Engineer: The target is CheW, a coupling protein in bacterial chemotaxis.

Target sequence: MPQYRDPHEQAQVALVLFHVGPYRAALEAHYVLAMTDRPTTLRTANAHSLLYVGGDHDALPSRWLTLRDPQTASDNNSTWQLGVSGDITLQQLPANTLYPLPKLLLSRRFSTALCGVTLDQQQLVLLLDARKLSP

Starting minibinder, 94 residues: IIKLKDDGDKIDFDVILRKRREKQEFESDEEEFKEFFKRLRKNGVSGKEIAEMLIHIFNNFFEGVDDEPNGSEIRIILKVLHNFIVDDDDEEEE

Structure prediction before any mutation:
Amino acid sequence: MPQYRDPHEQAQVALVLFHVGPYRAALEAHYVLAMTDRPTTLRTANAHSLLYVGGDHDALPSRWLTLRDPQTASDNNSTWQLGVSGDITLQQLPANTLYPLPKLLLSRRFSTALCGVTLDQQQLVLLLDARKLSP
Amino acid sequence: IIKLKDDGDKIDFDVILRKRREKQEFESDEEEFKEFFKRLRKNGVSGKEIAEMLIHIFNNFFEGVDDEPNGSEIRIILKVLHNFIVDDDDEEEE
Repeated sequence: MPQYRDPHEQAQVALVLFHVGPYRAALEAHYVLAMTDRPTTLRTANAHSLLYVGGDHDALPSRWLTLRDPQTASDNNSTWQLGVSGDITLQQLPANTLYPLPKLLLSRRFSTALCGVTLDQQQLVLLLDARKLSP
Repeated sequence: IIKLKDDGDKIDFDVILRKRREKQEFESDEEEFKEFFKRLRKNGVSGKEIAEMLIHIFNNFFEGVDDEPNGSEIRIILKVLHNFIVDDDDEEEE
């Protein structure tokens, strides 16, 4: 039996996966509007600087994800770009493979965007809430 | 600009993760913490990978240690970290 029960069975979550330094990370695909090899706006931030302390400050991102801000109330401020590294892929994963962080870790996150983890090929993938990332 | 089409966009990480957290009932924060890492290990994540993640992603974790005898939370985390590192070295001895 034994997986946990998904209330609607096998809901799938579409993810954009990438690297942030030595870590793999993911965003929900519906926040990602575009991917480019160079920044196309000045509203940018590097993912490794947002995610962890001591990230390599000399590493340059290889790709830029354009992110929607779903809380935008203004007609002029709707997107920004996140610099990431590694190969970028799109995948769907079952919701039952997403694991919340335990409470002892929630209060000690470097970034409140880190909301959970999933696993891909026995490797950890950090789940990032795009709504809590900002330049 | 390429837009990604997603018919399931009504369900975000936080809804899914909140529902999963609500189904879990642990007697203490320590047990929740241990079970999280046991699940990762069961799925093939090494103790070293777990320890390095804890050090890098949660490094603010150690900033309050100088101030004060915090305590139990830090000790729980170090105990769990020690156990996972030792368990990797301590595969079955037969």

Where is the site?

Analyst: It spans the target's loop from L98 to P102, the helical stretch from K103 to R108, and strands carrying Y23, C115 and L126. All structures and binding outcomes here are computed predictions, with nothing measured experimentally.

Engineer: The first mutant makes the binder swaps D14→W and I16→E. In helix 1, D14 forms a salt bridge with target R131 near D129, and I16 touches target A95 and L98. How does it bind compared with the start?

Analyst: More weakly, by prediction. W14 lies against C115, L128, D129 and R131, while E16 keeps only A95. Binder D12 and D14 both lose their salt bridges to R131, which may outweigh the added packing.

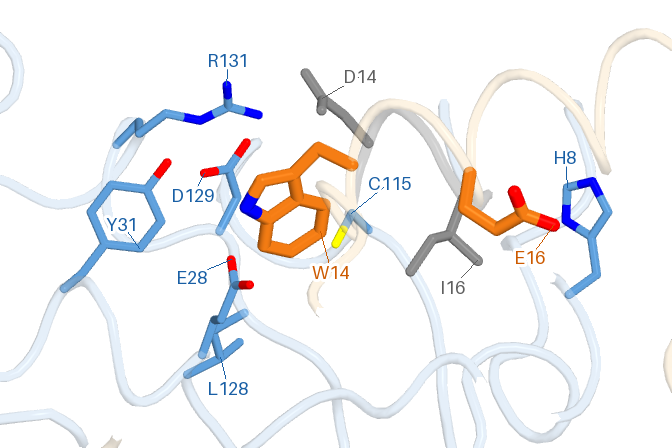
D14→W and I16→E near target C115, L128, D129 and R131, with old side chains gray, new ones orange and target residues blue. Throughout, dashed lines are the polar contacts of just the one model drawn; only those that persist from model to model count as bonds in the text.

Engineer: Take D12→E, F36→Y and E52→V. D12 bonds to target H30 and R131, F36 in helix 2 contacts P100, L101, P102 and V117, and E52's backbone bonds to Y23. Is strength sacrificed?

Analyst: Yes, predicted strength drops. E12 trades H30 for Y31, V52 keeps the backbone bond, and Y36 loses P100. A hydroxyl may suit that nonpolar patch poorly, though the other swaps could contribute.

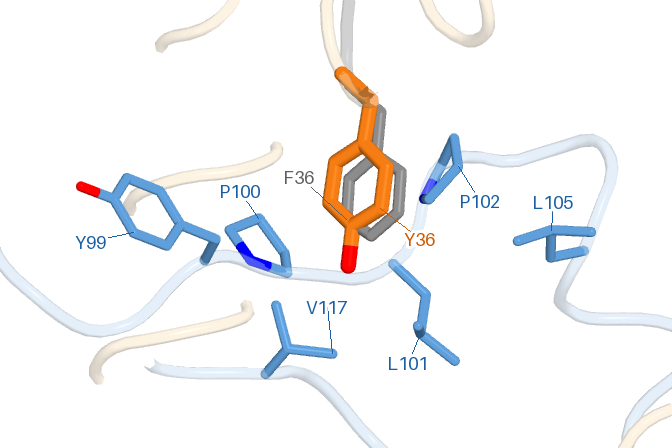
F36→Y beside target P100, L101, P102 and V117.

Engineer: In helix 3, try I57→M and N59→Y. I57 sits against target Y23, L51, Y52 and L126, and N59 grazes V53. Does binding rise?

Analyst: No, it is predicted to stay about flat, so the start remains the best design so far. M57 gives up both tyrosines but gains L114, perhaps an even trade, and Y59 only brushes R108.

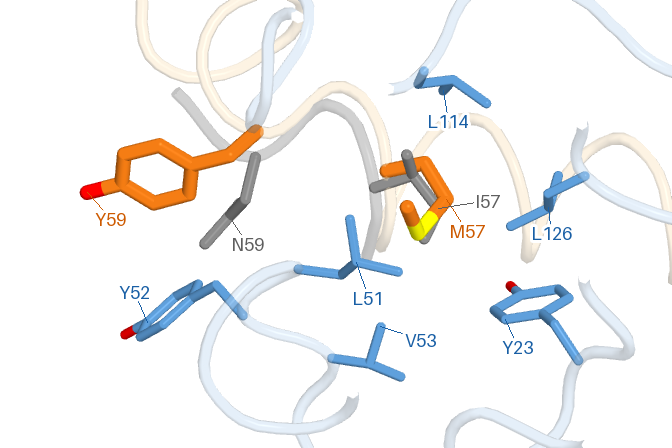
I57→M and N59→Y with target Y23, L51, Y52 and L126.

Engineer: Now F36→H with L40→V. F36 covers the target's P100 to P102, and L40 meets L119 and L124. How does this mutant compare?

Analyst: It is predicted to bind far more weakly, with no reliable placement on the target. A polar ring and a shorter side chain probably weaken helix 2's hydrophobic face.

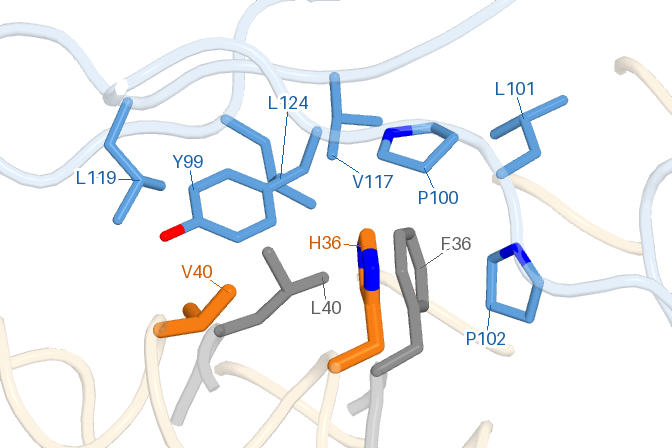
F36→H and L40→V near target P102, V117, L119 and L124.

Engineer: Consider F36→R, on that same patch, with E52→D, whose backbone bonds to target Y23. Does that cost strength?

Analyst: Yes, heavily, in the prediction, and no dependable pose emerges. Putting a charge among prolines and valine is the likely problem, though D52 may share the blame.

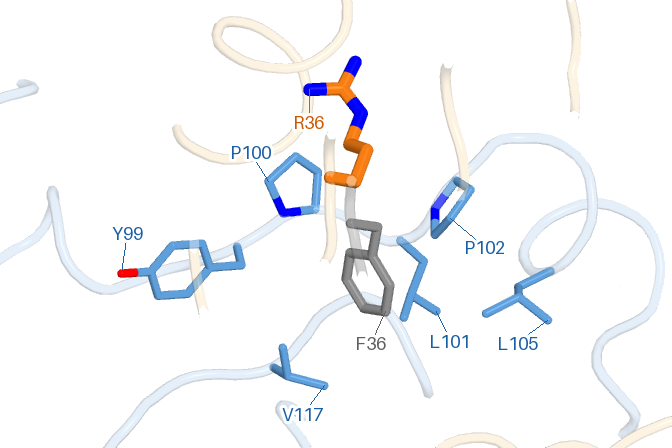
F36→R with target P100, P102 and V117.

Engineer: What about L17→F and E73→D? L17 in helix 1 touches target L98, Y99, P100 and C115, and E73 in helix 4 pairs with R108. Does binding increase?

Analyst: Yes, predicted binding rises, and this becomes the best design so far, carrying both swaps forward. F17 keeps those neighbors and adds G116, while D73 retains the salt bridge and reaches L104. The ring may fill its hydrophobic site better, but either swap could be responsible.

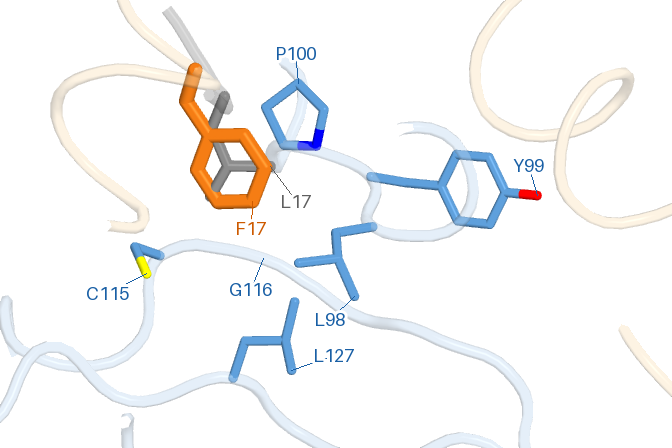
L17→F among target L98, Y99, P100, C115 and G116.

Engineer: On that design, take F13→V, F33→W and F36→D. F13 nestles among target L15, E28, L98, C115, L127 and L128, F33 meets P102, L104 and L105, and F36 spans Y99, P100, P102 and V117. How does it bind?

Analyst: Far more weakly, by prediction, and its position is uncertain. Shrinking one ring, enlarging another and replacing a third with a charge plausibly disrupts the hydrophobic interface.

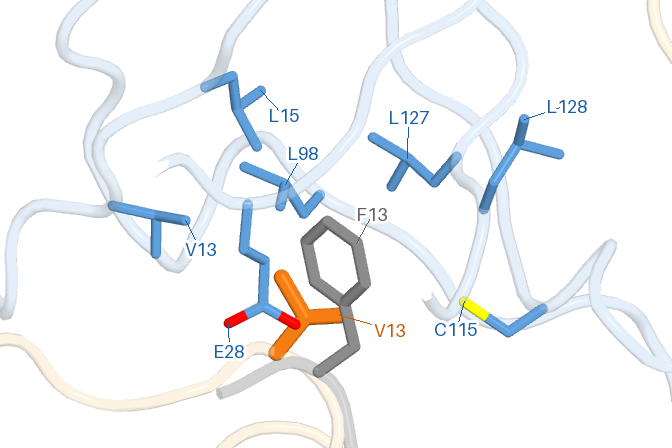
F13→V near target L15, L98, C115, L127 and L128.

Engineer: Next are K23→E, E63→P and G64→E. K23 pairs with target D6. In the loop after helix 3, E63 touches target F110, and the backbones of E63 and G64 bond to R108. Is strength given up?

Analyst: Yes, modelled strength falls. E23 loses the salt bridge, P63 adds V53 and keeps a bond to R108, and E64 merely skims R108. Charge reversal and a stiffer loop are both plausible causes.

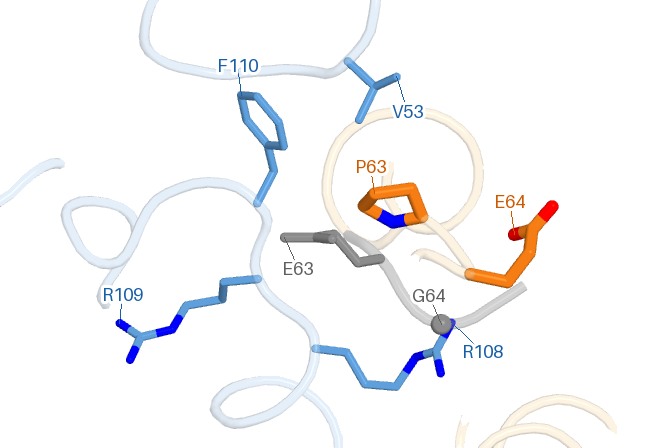
E63→P and G64→E beside target V53, R108 and F110.

Engineer: Try D12→F, D29→E and I77→V. D12 lies near the like-charged target E28, while D29 and I77 touch L104. Does binding go up?

Analyst: No, the prediction is roughly level. F12 rests on E28, H30 and Y31, E29 adds K103, and V77 keeps L104. The extra contacts bring no evident benefit.

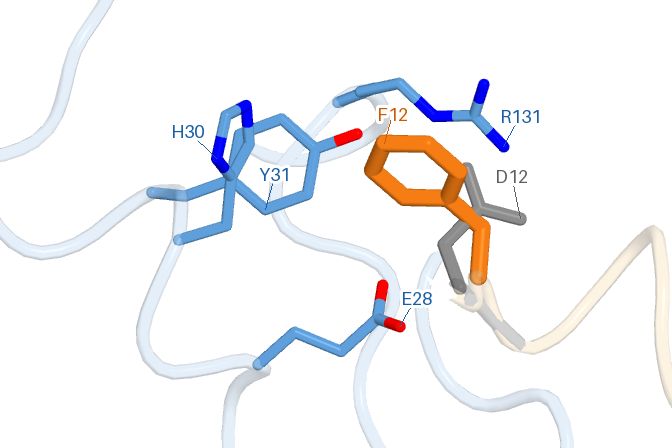
D12→F with target E28, H30 and Y31.

Engineer: Now I11→N and V15→H. Both old residues touch target H8, and I11 also meets A11. How does this compare with the best design so far?

Analyst: It is expected to bind about as well. N11 grazes V13 and E28, and H15 has no lasting contact. Packing against the target's N-terminal stretch seems dispensable.

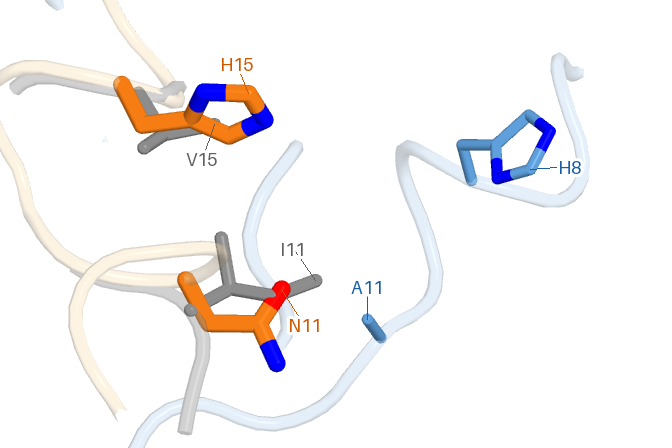
I11→N and V15→H near target H8 and A11.

Engineer: Take R21→L, F36→I and E63→L. R21 bonds to the backbone of target L101, F36 covers its proline-rich patch, and E63 contacts R108 and F110. Is strength sacrificed?

Analyst: Yes, the predicted loss is large. L21 loses its hydrogen bond, I36 holds only P102, and L63 keeps its contacts while adding V53. Isoleucine may be unable to span the patch as a flat ring does, though L21 could also matter.

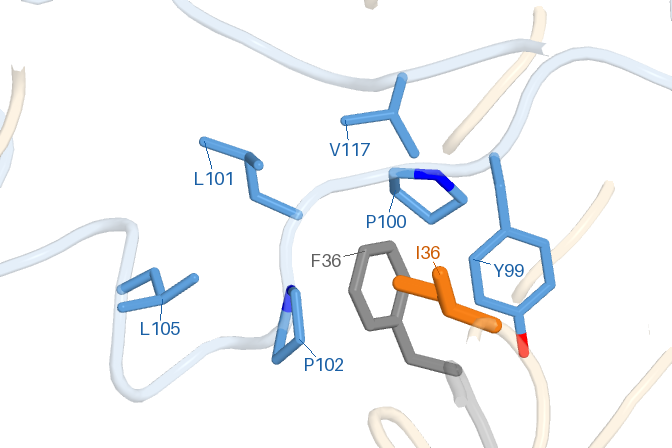
F36→I beside target Y99, P100, P102 and V117.

Engineer: Consider V15→M, D73→S and I77→Y. V15 touches target H8, D73 pairs with R108, and both D73 and I77 meet L104. Does binding rise?

Analyst: No, computed binding hardly moves. M15 and Y77 make no consistent contact, and S73 hydrogen-bonds to R108. A neutral partner for that arginine apparently suffices.

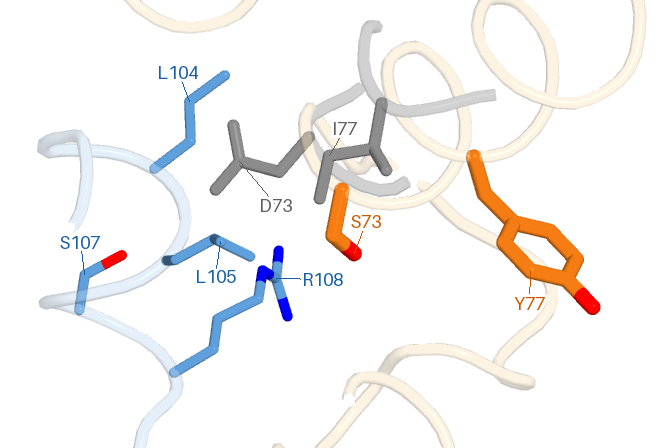
D73→S and I77→Y near target L104 and R108.

Engineer: What of I11→G and E63→V? I11 rests on target H8 and A11, and E63 touches F110 and bonds to R108. How does the mutant bind?

Analyst: Much like the best design so far, in the model. G11 makes only glancing contact, while V63 keeps the backbone bond and lies against V53, R108 and F110. That bond needs no glutamate side chain, which may explain the tolerance.

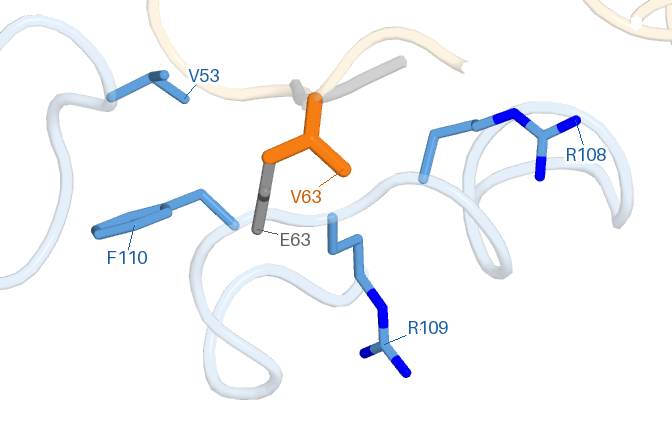
E63→V with target V53, R108 and F110.

Engineer: Try E32→L and F62→L. E32 touches target P102 and bonds to K103's backbone, and loop residue F62 sits among L101, L105, R108, R109 and L114. Does strength suffer?

Analyst: Yes, it is predicted to drop. L32 touches P100 and P102 but loses the hydrogen bond, and L62 no longer reaches L101 or L114. The missing bond or an underfilled pocket could each explain it.

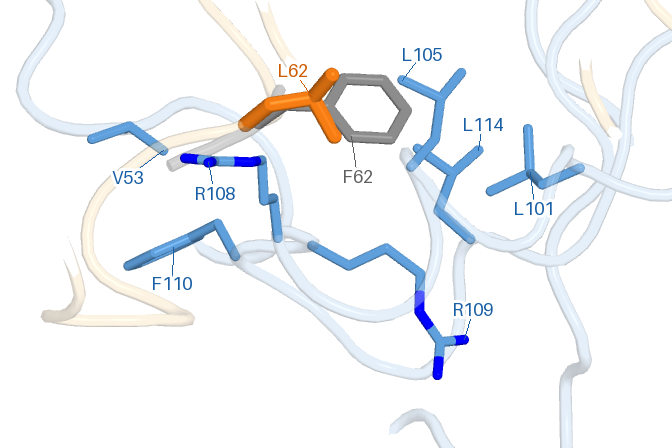
F62→L among target L101, L105, R108, R109 and L114.

Engineer: Now F13→S, D73→N and I77→E. F13 occupies the hydrophobic site around target L15 and L127, D73 pairs with R108, and I77 touches L104. Does binding strengthen?

Analyst: No, predicted binding falls sharply. S13 only hydrogen-bonds to E28, N73 loses contact, and E77 just brushes L104. Since other swaps at 73 and 77 are tolerated, the vacated F13 site is the leading suspect.

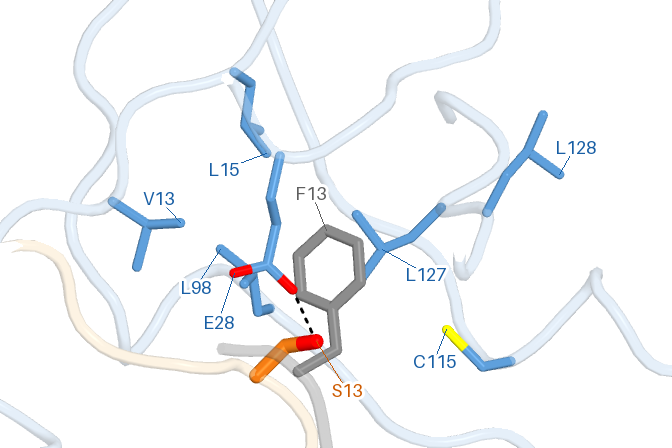
F13→S near target L15, E28, L98 and L127.

Engineer: Take K19→F, V45→L and F61→N. K19 bonds to target H8, and V45 touches Q122. F61 here meets Y23, L51, Y52 and L126, as I57 does in the starting model. How does this compare?

Analyst: It is predicted to bind more weakly. F19 rests on target D6 and H8, L45 makes faint contacts, and N61 only grazes R108. A small polar amide probably cannot replace the ring's hydrophobic packing.

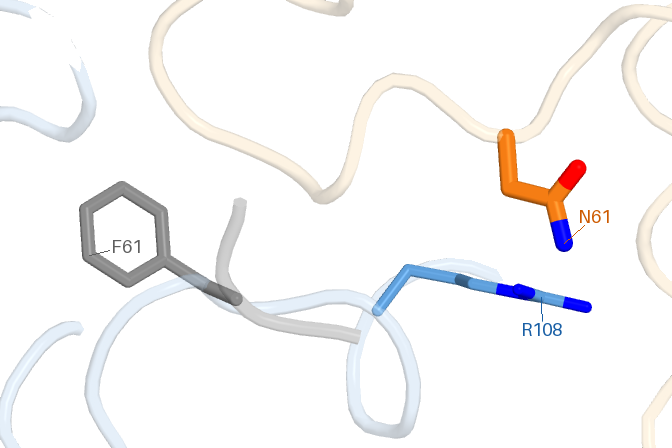
F61→N near target R108, with the old binder overlaid on the new pose.

Engineer: Consider E32→D, R39→L and N60→Q. E32 contacts target P102 and K103, R39 lies on Y99, and N60 touches Y23 and Y52, hydrogen-bonding to Y23 and, by its backbone, V53. Is strength sacrificed?

Analyst: No, predicted strength improves, and all these swaps are kept. D32 preserves the bond to K103's backbone, L39 stays on Y99, and Q60 loses only the hydrogen bond to Y23. Binder Q24 gains bonds to L101 and K103. Leucine may suit the tyrosine ring better, but the contacts single out no swap.

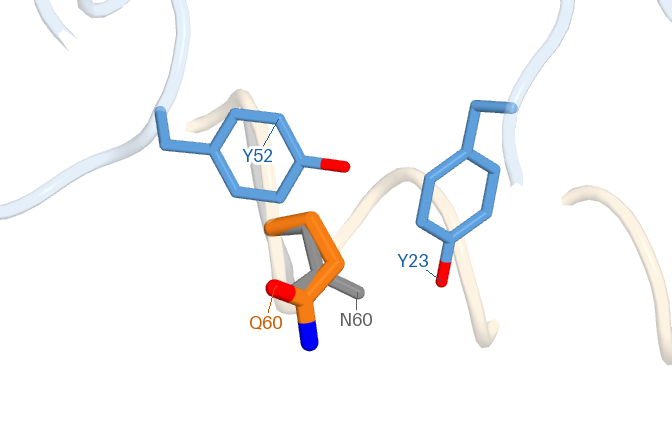
N60→Q beside target Y23 and Y52.

Engineer: Which design is best overall?

Analyst: That mutant, predicted to bind more tightly than the start through a confidently modelled interface. It carries L17→F, E32→D, R39→L, N60→Q and E73→D.

Final sequence: IIKLKDDGDKIDFDVIFRKRREKQEFESDEEDFKEFFKLLRKNGVSGKEIAEMLIHIFNQFFEGVDDEPNGSDIRIILKVLHNFIVDDDDEEEE

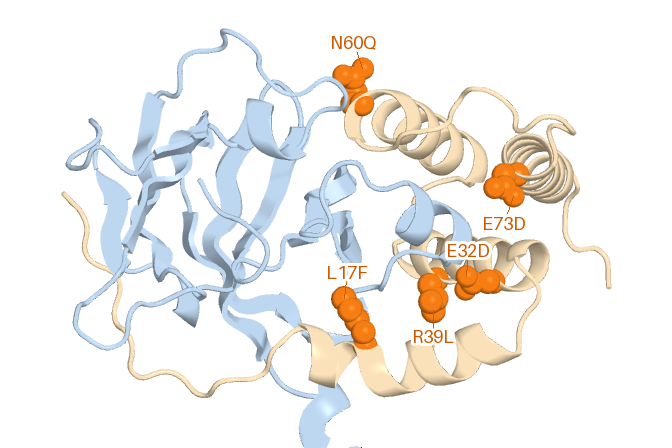
The final complex, with the target pale blue, the binder pale orange and side chains that differ from the start as orange spheres.

Engineer: What does this target want from a binder?

Analyst: The predictions favor phenylalanines on its hydrophobic patches: binder F13 by target L15 and L127, F17 by L98 to P100, F36 on P102 and V117, F61 by Y23 and L51, and F62 by L105 and L114. Around them, they favor nonpolar residues at binder 39 and 40, an acid at 14 for target R131, a short acid or serine at 73 for R108, and hydrogen bonds from binder 32 to K103 and from the 63–64 backbone to R108. Binder positions 11 and 15 look permissive.

The swaps come in groups, so individual roles are inferred. Still, the predictions argue against smaller or polar residues at binder 13, 61 and 62, and especially against replacing F36, since every mutant that does so is modelled to bind more weakly.